# Editing a nanobody against an XRE family regulator

The target is an XRE family transcriptional regulator from Bacteroidales.

Target sequence: MEKVHIGSIIRGELRKQNRSNRWLSEQLSLNPRTINKIFLKRDIDTNQLYRISKVLKTDFFSYYSQALQSE

Starting nanobody, numbered sequentially rather than by an antibody scheme: QVQLVESGGGLVQAGASLRLSCAASGSSLNAKYGWFGWYRQAPGKQRELVAAIRSFNGSTNYADSVKGRFTISRDRAKNMVYLQMNSLKPEDTAVYYCNFVWYIDGREYESWGQGTQVTVSS

Predicted starting complex, target first:
Amino acid sequence: MEKVHIGSIIRGELRKQNRSNRWLSEQLSLNPRTINKIFLKRDIDTNQLYRISKVLKTDFFSYYSQALQSE
Amino acid sequence: QVQLVESGGGLVQAGASLRLSCAASGSSLNAKYGWFGWYRQAPGKQRELVAAIRSFNGSTNYADSVKGRFTISRDRAKNMVYLQMNSLKPEDTAVYYCNFVWYIDGREYESWGQGTQVTVSS
């Protein structure tokens, strides 16, 4: 039942790093409203996840890898 | 529902160490993608994030002003979060708050403890 919700994970990491939504939108060259929409998505495309992973220097793909190993 | 209770604050001299503890309880602690934080607030200043630890992988973040002196850690079995504070300075004087942040479908939720006073005299 507890599937990966990537938007929540990204939002949490951003706050954990003490970075604002505006800062992230600037790093990705996206509208702040688009960032808010990303936080609500369970899934995003892998290219976008890669870009976000690089910006936050965080391997977000590892959340999927661990979920595959869990039951 | 998450309930957080801090302890371990007190009055110490500059250069001393203290360890703050945060006892956590409640059903929302099962959120594996949440994180714990220690914040502090000095009189007349805004509350600032001091240290954070991610539940999923234990990764940490520290404010520049405390790097190398403070360490956040967890005891998952006891639902405890700690802040080891070494080489304390008068500038570290503040009320320290434990915080847990969790997410449901992208929405952010948080709980705070009541705070514990740390006072560092010169």

All structures and binding outcomes here are computed predictions, not measurements.

## Step 1: T60A

What is the predicted effect of T60A on binding to the target?

Result: Unfavourable, binding is predicted to suffer. The binder's Thr60, in CDR2, only grazes target Lys16, as does alanine. Nearby, binder Asn61 engages Lys16 more closely, but binder Tyr33 and Arg54 stop packing against target Tyr63 and Gly12, respectively. The cost may therefore be indirect. The starting design remains the running best.

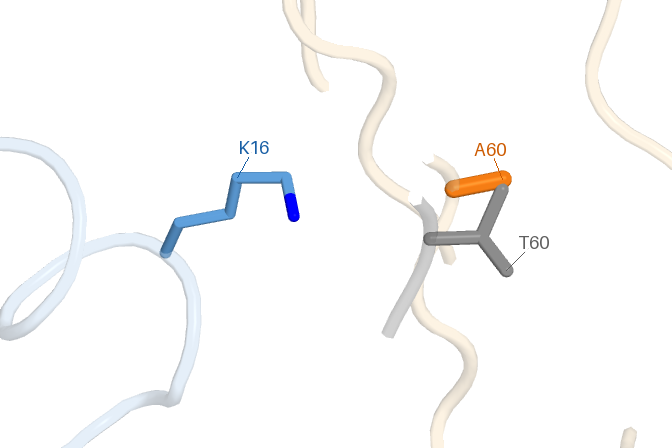
T60A beside target Lys16, with the old side chain gray, the new one orange and target residues blue. Throughout, dashed lines are the polar contacts of just the one model drawn; some don't hold up in repeat predictions, and the text doesn't count them.

## Step 2: F56R

Is the F56R variant predicted to be a stronger or weaker binder than the running best?

Result: Much weaker. The binder's Phe56, in CDR2, rests against target Tyr63 and Gln66, and with arginine the complex cannot be modelled reliably. A flexible, charged side chain is probably a poor substitute for an aromatic ring on this patch. Phe56 stays.

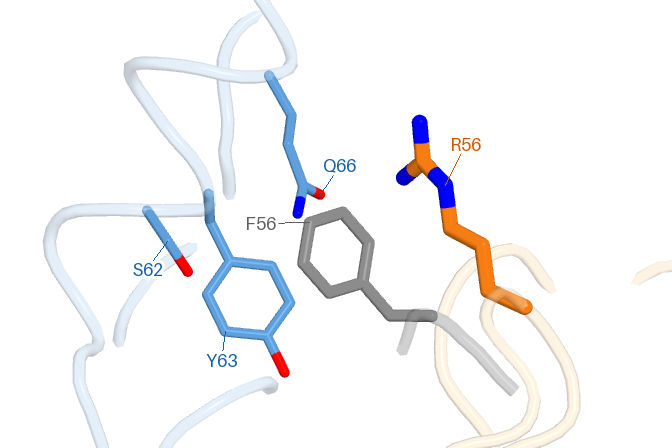
F56R with target Ser62, Tyr63 and Gln66.

## Step 3: R54M and E108W

Is the interaction with the target likely to be reinforced by R54M and E108W?

Result: No, it is predicted to be badly undermined. The binder's Arg54 (CDR2) forms a salt bridge with target Glu13, hydrogen-bonds to Tyr63 and the Ile9 backbone, and lies against Gly12 and Lys16. Binder Glu108 (CDR3) pairs with target Arg15. Neither replacement can form a salt bridge, and no dependable binding position emerges. Either edit could be responsible, and both are dropped.

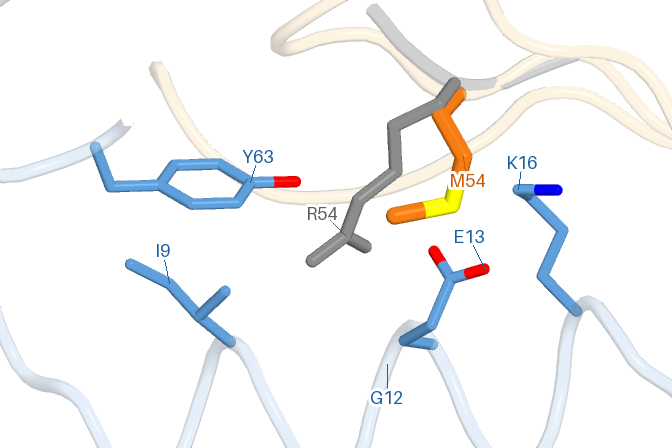
R54M overlaid on the earlier design's pose, with target Ile9, Gly12, Glu13, Lys16 and Tyr63.

## Step 4: W35L

What impact is W35L expected to have on this binder's strength?

Result: Predicted binding strength increases. The binder's Trp35, in CDR1, covers target Gly12, Arg15 and Lys16 and hydrogen-bonds to the Gly12 backbone. Leucine keeps only the packing against Arg15 and Lys16, whose long carbon stems suit a hydrophobic partner.

The smaller side chain may let the binder settle differently. Binder Tyr33 gains a hydrogen bond to the target's His5 backbone and packs against Ser8, while binder Ser59 bonds to target Lys16. In exchange, binder Tyr33 and Arg54 lose their contacts with target Tyr63, and binder Glu108 no longer packs against target Arg15. W35L joins the running best.

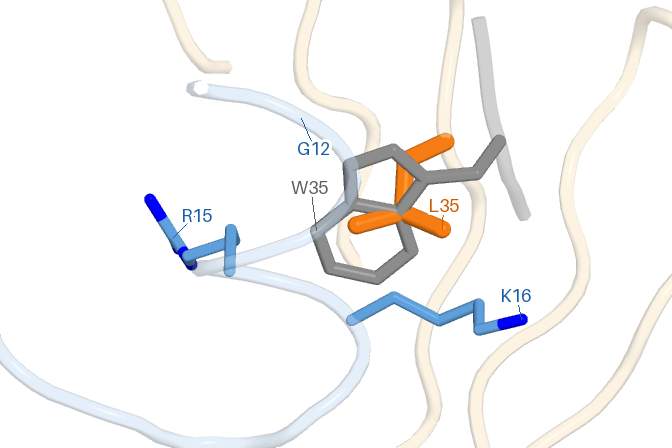
W35L with target Gly12, Arg15 and Lys16.

## Step 5: K32R and S59I

How do K32R and S59I together affect predicted binding?

Result: Unfavourably, binding is expected to suffer. In CDR1, the binder's Lys32 only brushes target Glu2, whereas arginine hydrogen-bonds to its backbone. In CDR2, isoleucine lacks the hydroxyl that binder Ser59 offers target Lys16, so that bond disappears. The loss may outweigh the gain, but the edits are not tested separately. Neither is kept.

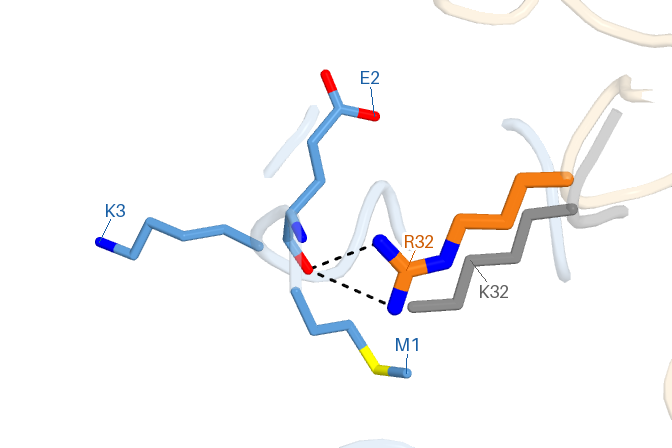
K32R with target Met1, Glu2 and Lys3.

## Step 6: R107K

Does the R107K variant come out stronger or weaker than the running best?

Result: Neither, its predicted binding is about on par. The binder's Arg107, in CDR3, leans on target Leu40, while lysine keeps the positive charge and just skims Leu40 and Arg11. Binder Tyr33 also loses its bond to target His5 and its packing against Ser8, at no evident overall cost. The running best is unchanged.

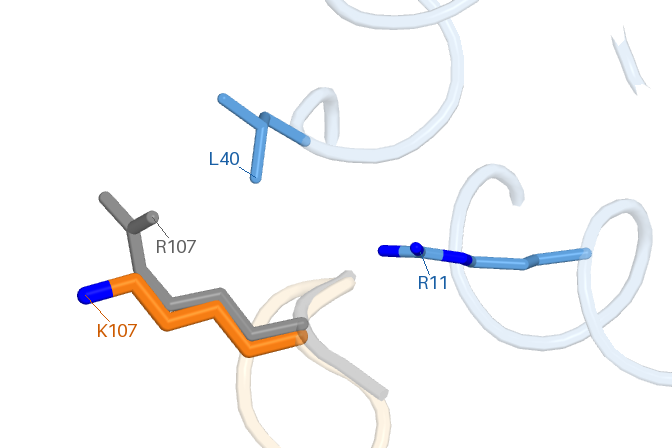
R107K with target Arg11 and Leu40.

## Step 7: Y33L and Y103F

Are Y33L and Y103F likely to reinforce the interaction?

Result: No, they are predicted to undermine it severely. The binder's Tyr33 (CDR1) spans target His5, Ser8 and Ile9 and bonds to the His5 backbone, but leucine retains only Ile9. At binder position 103 (CDR3), phenylalanine packs against target Ser8, Arg11 and Gly12 just as tyrosine does.

Elsewhere, the binder's framework Tyr39 loses a hydrogen bond to target Arg15, although binder Arg54 gains one to target Tyr63 and binder Glu108 gains a salt bridge to target Arg11. The contacts point toward Y33L as the costlier edit, without isolating it. Both tyrosines stay.

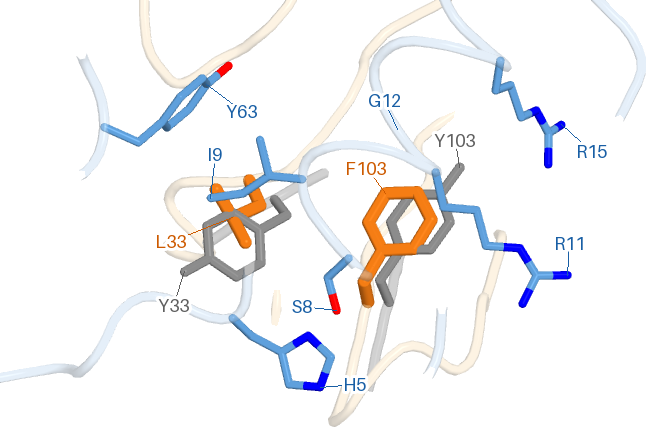
Y33L and Y103F with target His5, Ser8, Ile9, Arg11 and Gly12.

## Step 8: A52E

What does A52E do to the predicted binding strength?

Result: Predicted strength falls sharply. The binder's Ala52, in CDR2, sits against target Lys16. Glutamate might seem a natural partner for lysine, yet the variant yields no trustworthy complex. There may be too little room for a longer side chain, or too little water around its charge. Ala52 is retained.

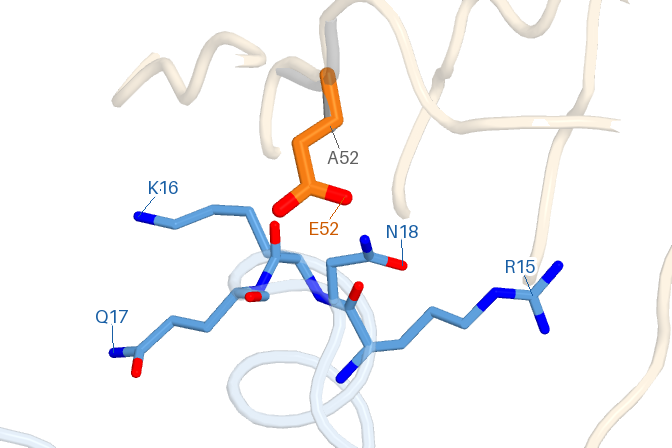
A52E overlaid on the earlier design's pose, with target Arg15, Lys16, Gln17 and Asn18.

## Step 9: N99G

What effect is N99G expected to have on binding?

Result: An unfavourable one, with predicted binding reduced. The binder's Asn99, in CDR3, hydrogen-bonds to target Arg15, whereas glycine makes no lasting contact. Losing a polar partner for the arginine is a plausible cause, and glycine may also loosen the base of the loop. The edit is dropped.

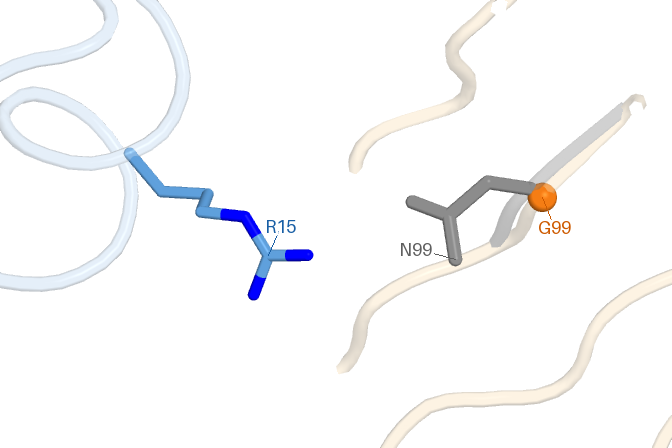
N99G with target Arg15.

## Step 10: N57Y

Is the N57Y variant expected to bind more strongly or more weakly than the running best?

Result: Neither, the two are predicted to be about level. The binder's Asn57, in CDR2, hardly reaches target Tyr63, and tyrosine packs against it. However, binder Phe56 loses its own packing there, and binder Arg54 loses its bond to the target's Ile9 backbone. The new ring seems to trade one contact for another, and Asn57 stays.

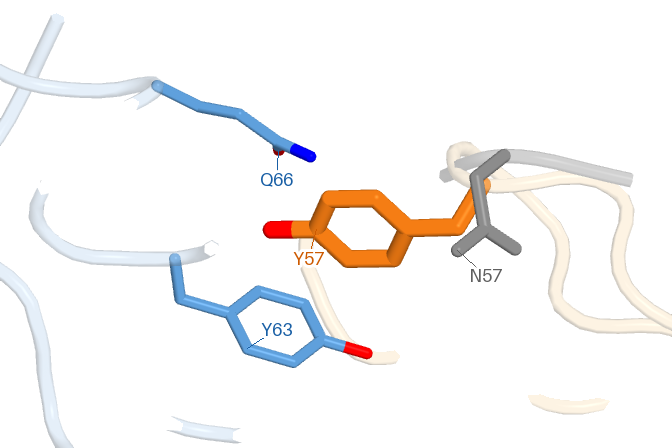
N57Y with target Tyr63 and Gln66.

## Step 11: K32L and L35W

Is the interaction likely to be reinforced by K32L and L35W?

Result: No, the prediction is far weaker binding. These CDR1 edits remove the binder's positive charge near target Glu2 and put tryptophan back against target Arg15 and Lys16. The variant has no well-defined placement on the target. Since the starting design docks with Trp35, the reversal alone seems unlikely to explain this, which suggests a role for K32L or the combination. Neither edit is carried forward.

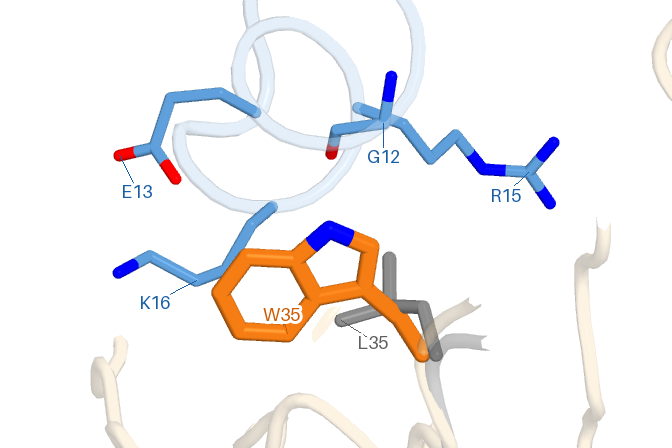
L35W overlaid on the earlier design's pose, with target Gly12, Glu13, Arg15 and Lys16.

## Step 12: K32P and E108F

What is the expected impact of K32P and E108F on binding strength?

Result: Predicted strength drops steeply. Proline removes the charge of binder Lys32 near target Glu2 and constrains the CDR1 backbone. Phenylalanine replaces binder Glu108, which packs against target Arg11 and forms a salt bridge with Arg15. No reliable complex is found. As in step 3, an aromatic at position 108 accompanies a large loss, but again it is not alone. Both edits are discarded.

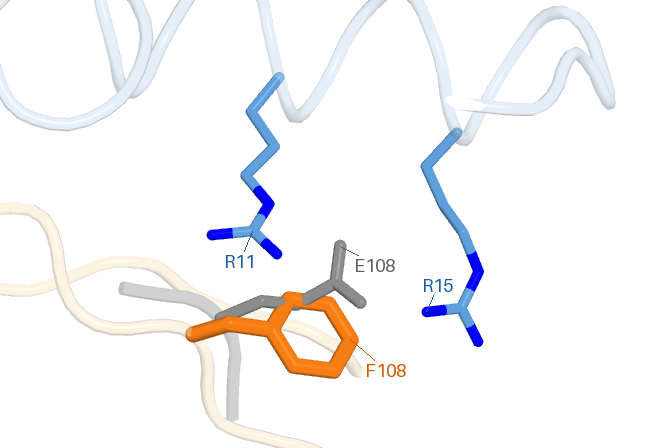
E108F overlaid on the earlier design's pose, with target Arg11 and Arg15.

## Step 13: R54N and E110W

What is the predicted effect of R54N and E110W on binding?

Result: Unfavourable, modelled binding suffers. The short asparagine gives up binder Arg54's contacts with target Ile9, Gly12 and Glu13, and only grazes Lys16 and Tyr63. In CDR3, tryptophan lies against target Arg15 but cannot replace binder Glu110's salt bridge to it. Binder Tyr39 also loses its bond to that arginine. Either site could account for the decline, and the running best stands.

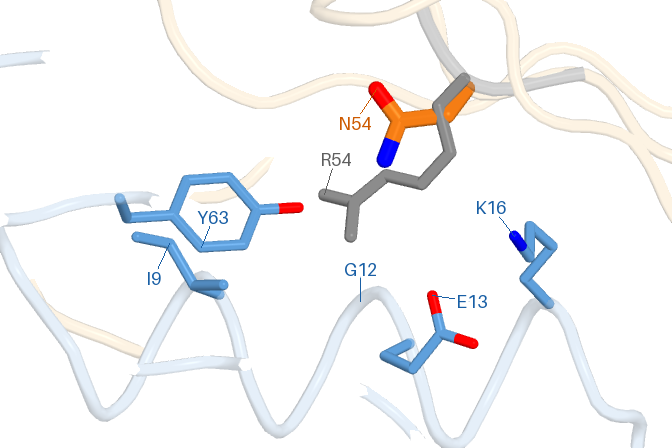
R54N with target Ile9, Gly12, Glu13, Lys16 and Tyr63.

## Step 14: R54W and S59D

Is the variant with R54W and S59D predicted to be stronger or weaker than the running best?

Result: Stronger. Tryptophan at binder position 54 keeps arginine's packing against target Gly12 and Lys16 and hydrogen-bonds to Tyr63, while giving up the Glu13 salt bridge and the Ile9 backbone bond. Glycine leaves an exposed stretch of helix that may suit a broad, flat ring.

Binder Asp59 loses serine's hydrogen bond to target Lys16 and makes only slight contact, though its negative charge could still attract the lysine. Neither edit can be credited alone, and both enter the running best.

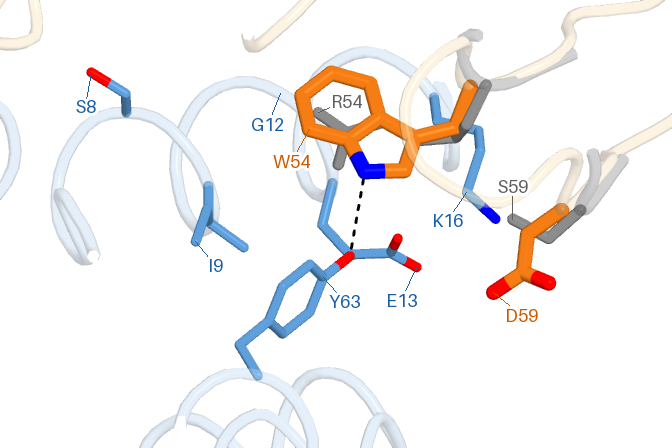
R54W and S59D with target Ile9, Gly12, Glu13, Lys16 and Tyr63.

## Step 15: S55N

Is S55N likely to reinforce the interaction?

Result: No, predicted binding is left much as it is. Neither serine nor asparagine at this CDR2 position makes persistent contact with the target, which probably explains the tolerance. Binder Glu108 stops packing against target Arg11, with little apparent consequence. Ser55 stays.

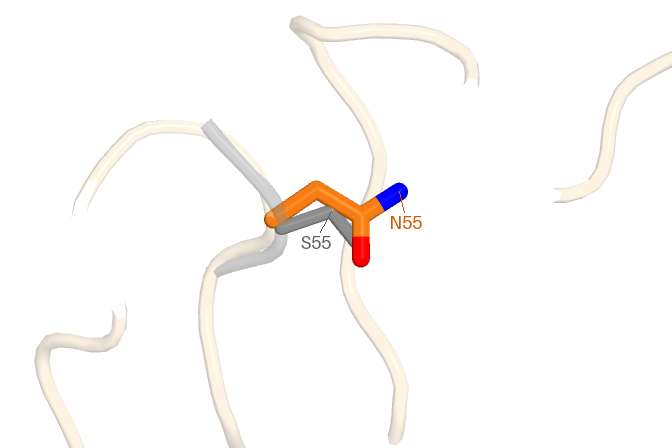
S55N, with no target residue near enough to be drawn.

## Step 16: G34S and R107K

What impact are G34S and R107K expected to have on binding strength?

Result: Predicted strength is essentially unaffected. Binder position 34, in CDR1, has no stable hold on the target as glycine or serine. At binder position 107, arginine and lysine now both merely brush target Arg11 and Leu40. Neither edit is adopted.

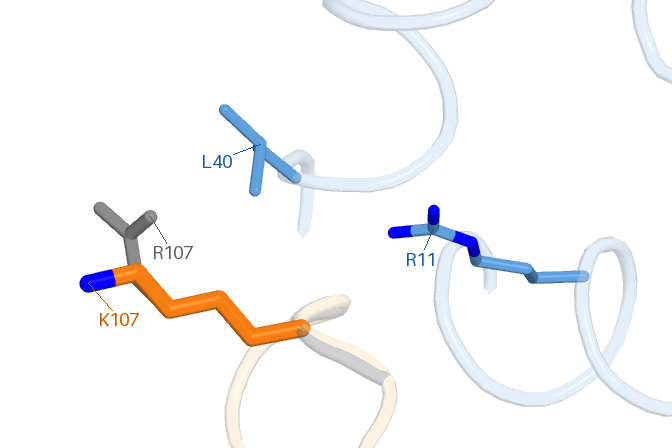
R107K with target Arg11 and Leu40.

## Step 17: L35D and E110G

How do L35D and E110G affect predicted binding?

Result: Very unfavourably, binding is expected to suffer greatly. Aspartate replaces the hydrophobic surface that binder Leu35 presents to target Arg15 and Lys16, while glycine removes binder Glu110's salt bridge to Arg15. The variant cannot be placed with confidence. An acid at position 35 does not rescue the pair despite the basic residues opposite, though each edit's share is unknown. Both are dropped.

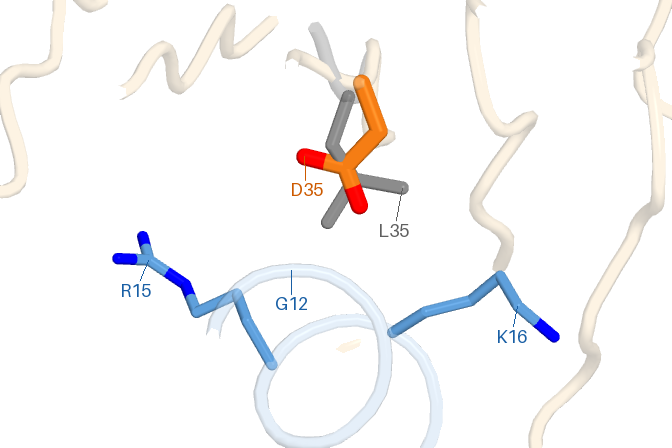
L35D overlaid on the earlier design's pose, with target Gly12, Arg15 and Lys16.

## Step 18: R107K

Is R107K alone predicted to be stronger or weaker than the present running best?

Result: Neither, it is about on par. Like the binder's arginine, lysine sits at the fringe of target Arg11 and Leu40. Together with steps 6 and 16, this suggests that either basic side chain serves here. Arg107 remains.

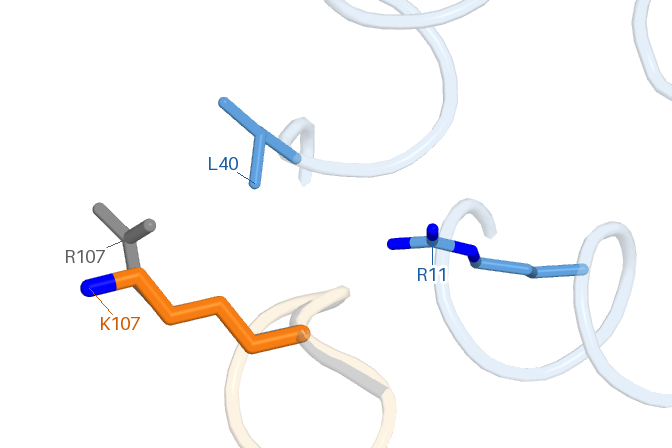
R107K beside target Arg11 and Leu40.

## Step 19: L35K

Is the interaction likely to be reinforced by L35K?

Result: No, it is predicted to be greatly undermined. Lysine puts a positive charge where binder Leu35 nestles against target Arg15 and Lys16, and no credible complex results. Repulsion and the cost of burying a charge are both plausible causes. Leu35 is kept.

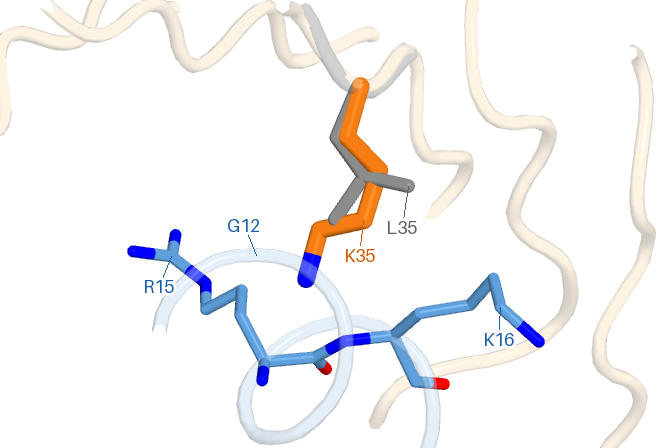
L35K overlaid on the earlier design's pose, with target Gly12, Arg15 and Lys16.

## The overall best design

The best design is the one from step 14, carrying W35L, R54W and S59D. It is predicted to bind far better than the starting nanobody, and its interface is modelled with confidence.

Final sequence: QVQLVESGGGLVQAGASLRLSCAASGSSLNAKYGLFGWYRQAPGKQRELVAAIWSFNGDTNYADSVKGRFTISRDRAKNMVYLQMNSLKPEDTAVYYCNFVWYIDGREYESWGQGTQVTVSS

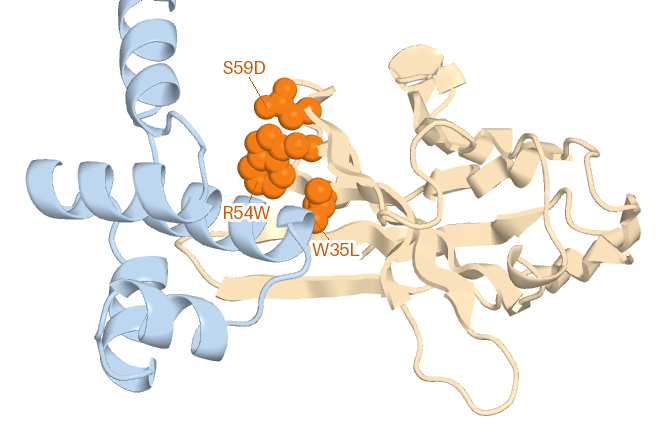
The final complex, with the target pale blue, the binder pale orange and the side chains that differ from the start as orange spheres.

## What this target wants from a binder

The predictions favor covering the target helix that carries Ser8, Arg11, Gly12, Arg15 and Lys16 with hydrophobic and aromatic side chains. On the binder, that means a small Ala52, a medium-sized Leu35, and rings at Tyr33, Trp54 and Tyr103, with Phe56 against nearby target Tyr63. Binder Gly106 adds backbone hydrogen bonds to target Ser8 and Arg11. The support for Trp54 comes only in company with Asp59.

They also favor polar partners for the target's charges. Target Arg15 takes salt bridges from binder Glu108 and Glu110 and hydrogen bonds from binder Asn99 and Tyr39. Binder Asn61 bonds to the target's Lys16 backbone, and binder Lys32 pairs with target Glu2 in the final model.

Single edits argue against lysine at binder position 35, glutamate at 52, arginine at 56, alanine at 60 and glycine at 99. Paired edits suggest, less firmly, keeping Lys32, Tyr33, Glu108 and Glu110. The swaps tried at positions 34, 55, 57 and 107 make little predicted difference. Overall, the predictions favor uncharged side chains where the binder packs against the stems of target Arg15 and Lys16, and acids where they can reach Arg15's charged tip.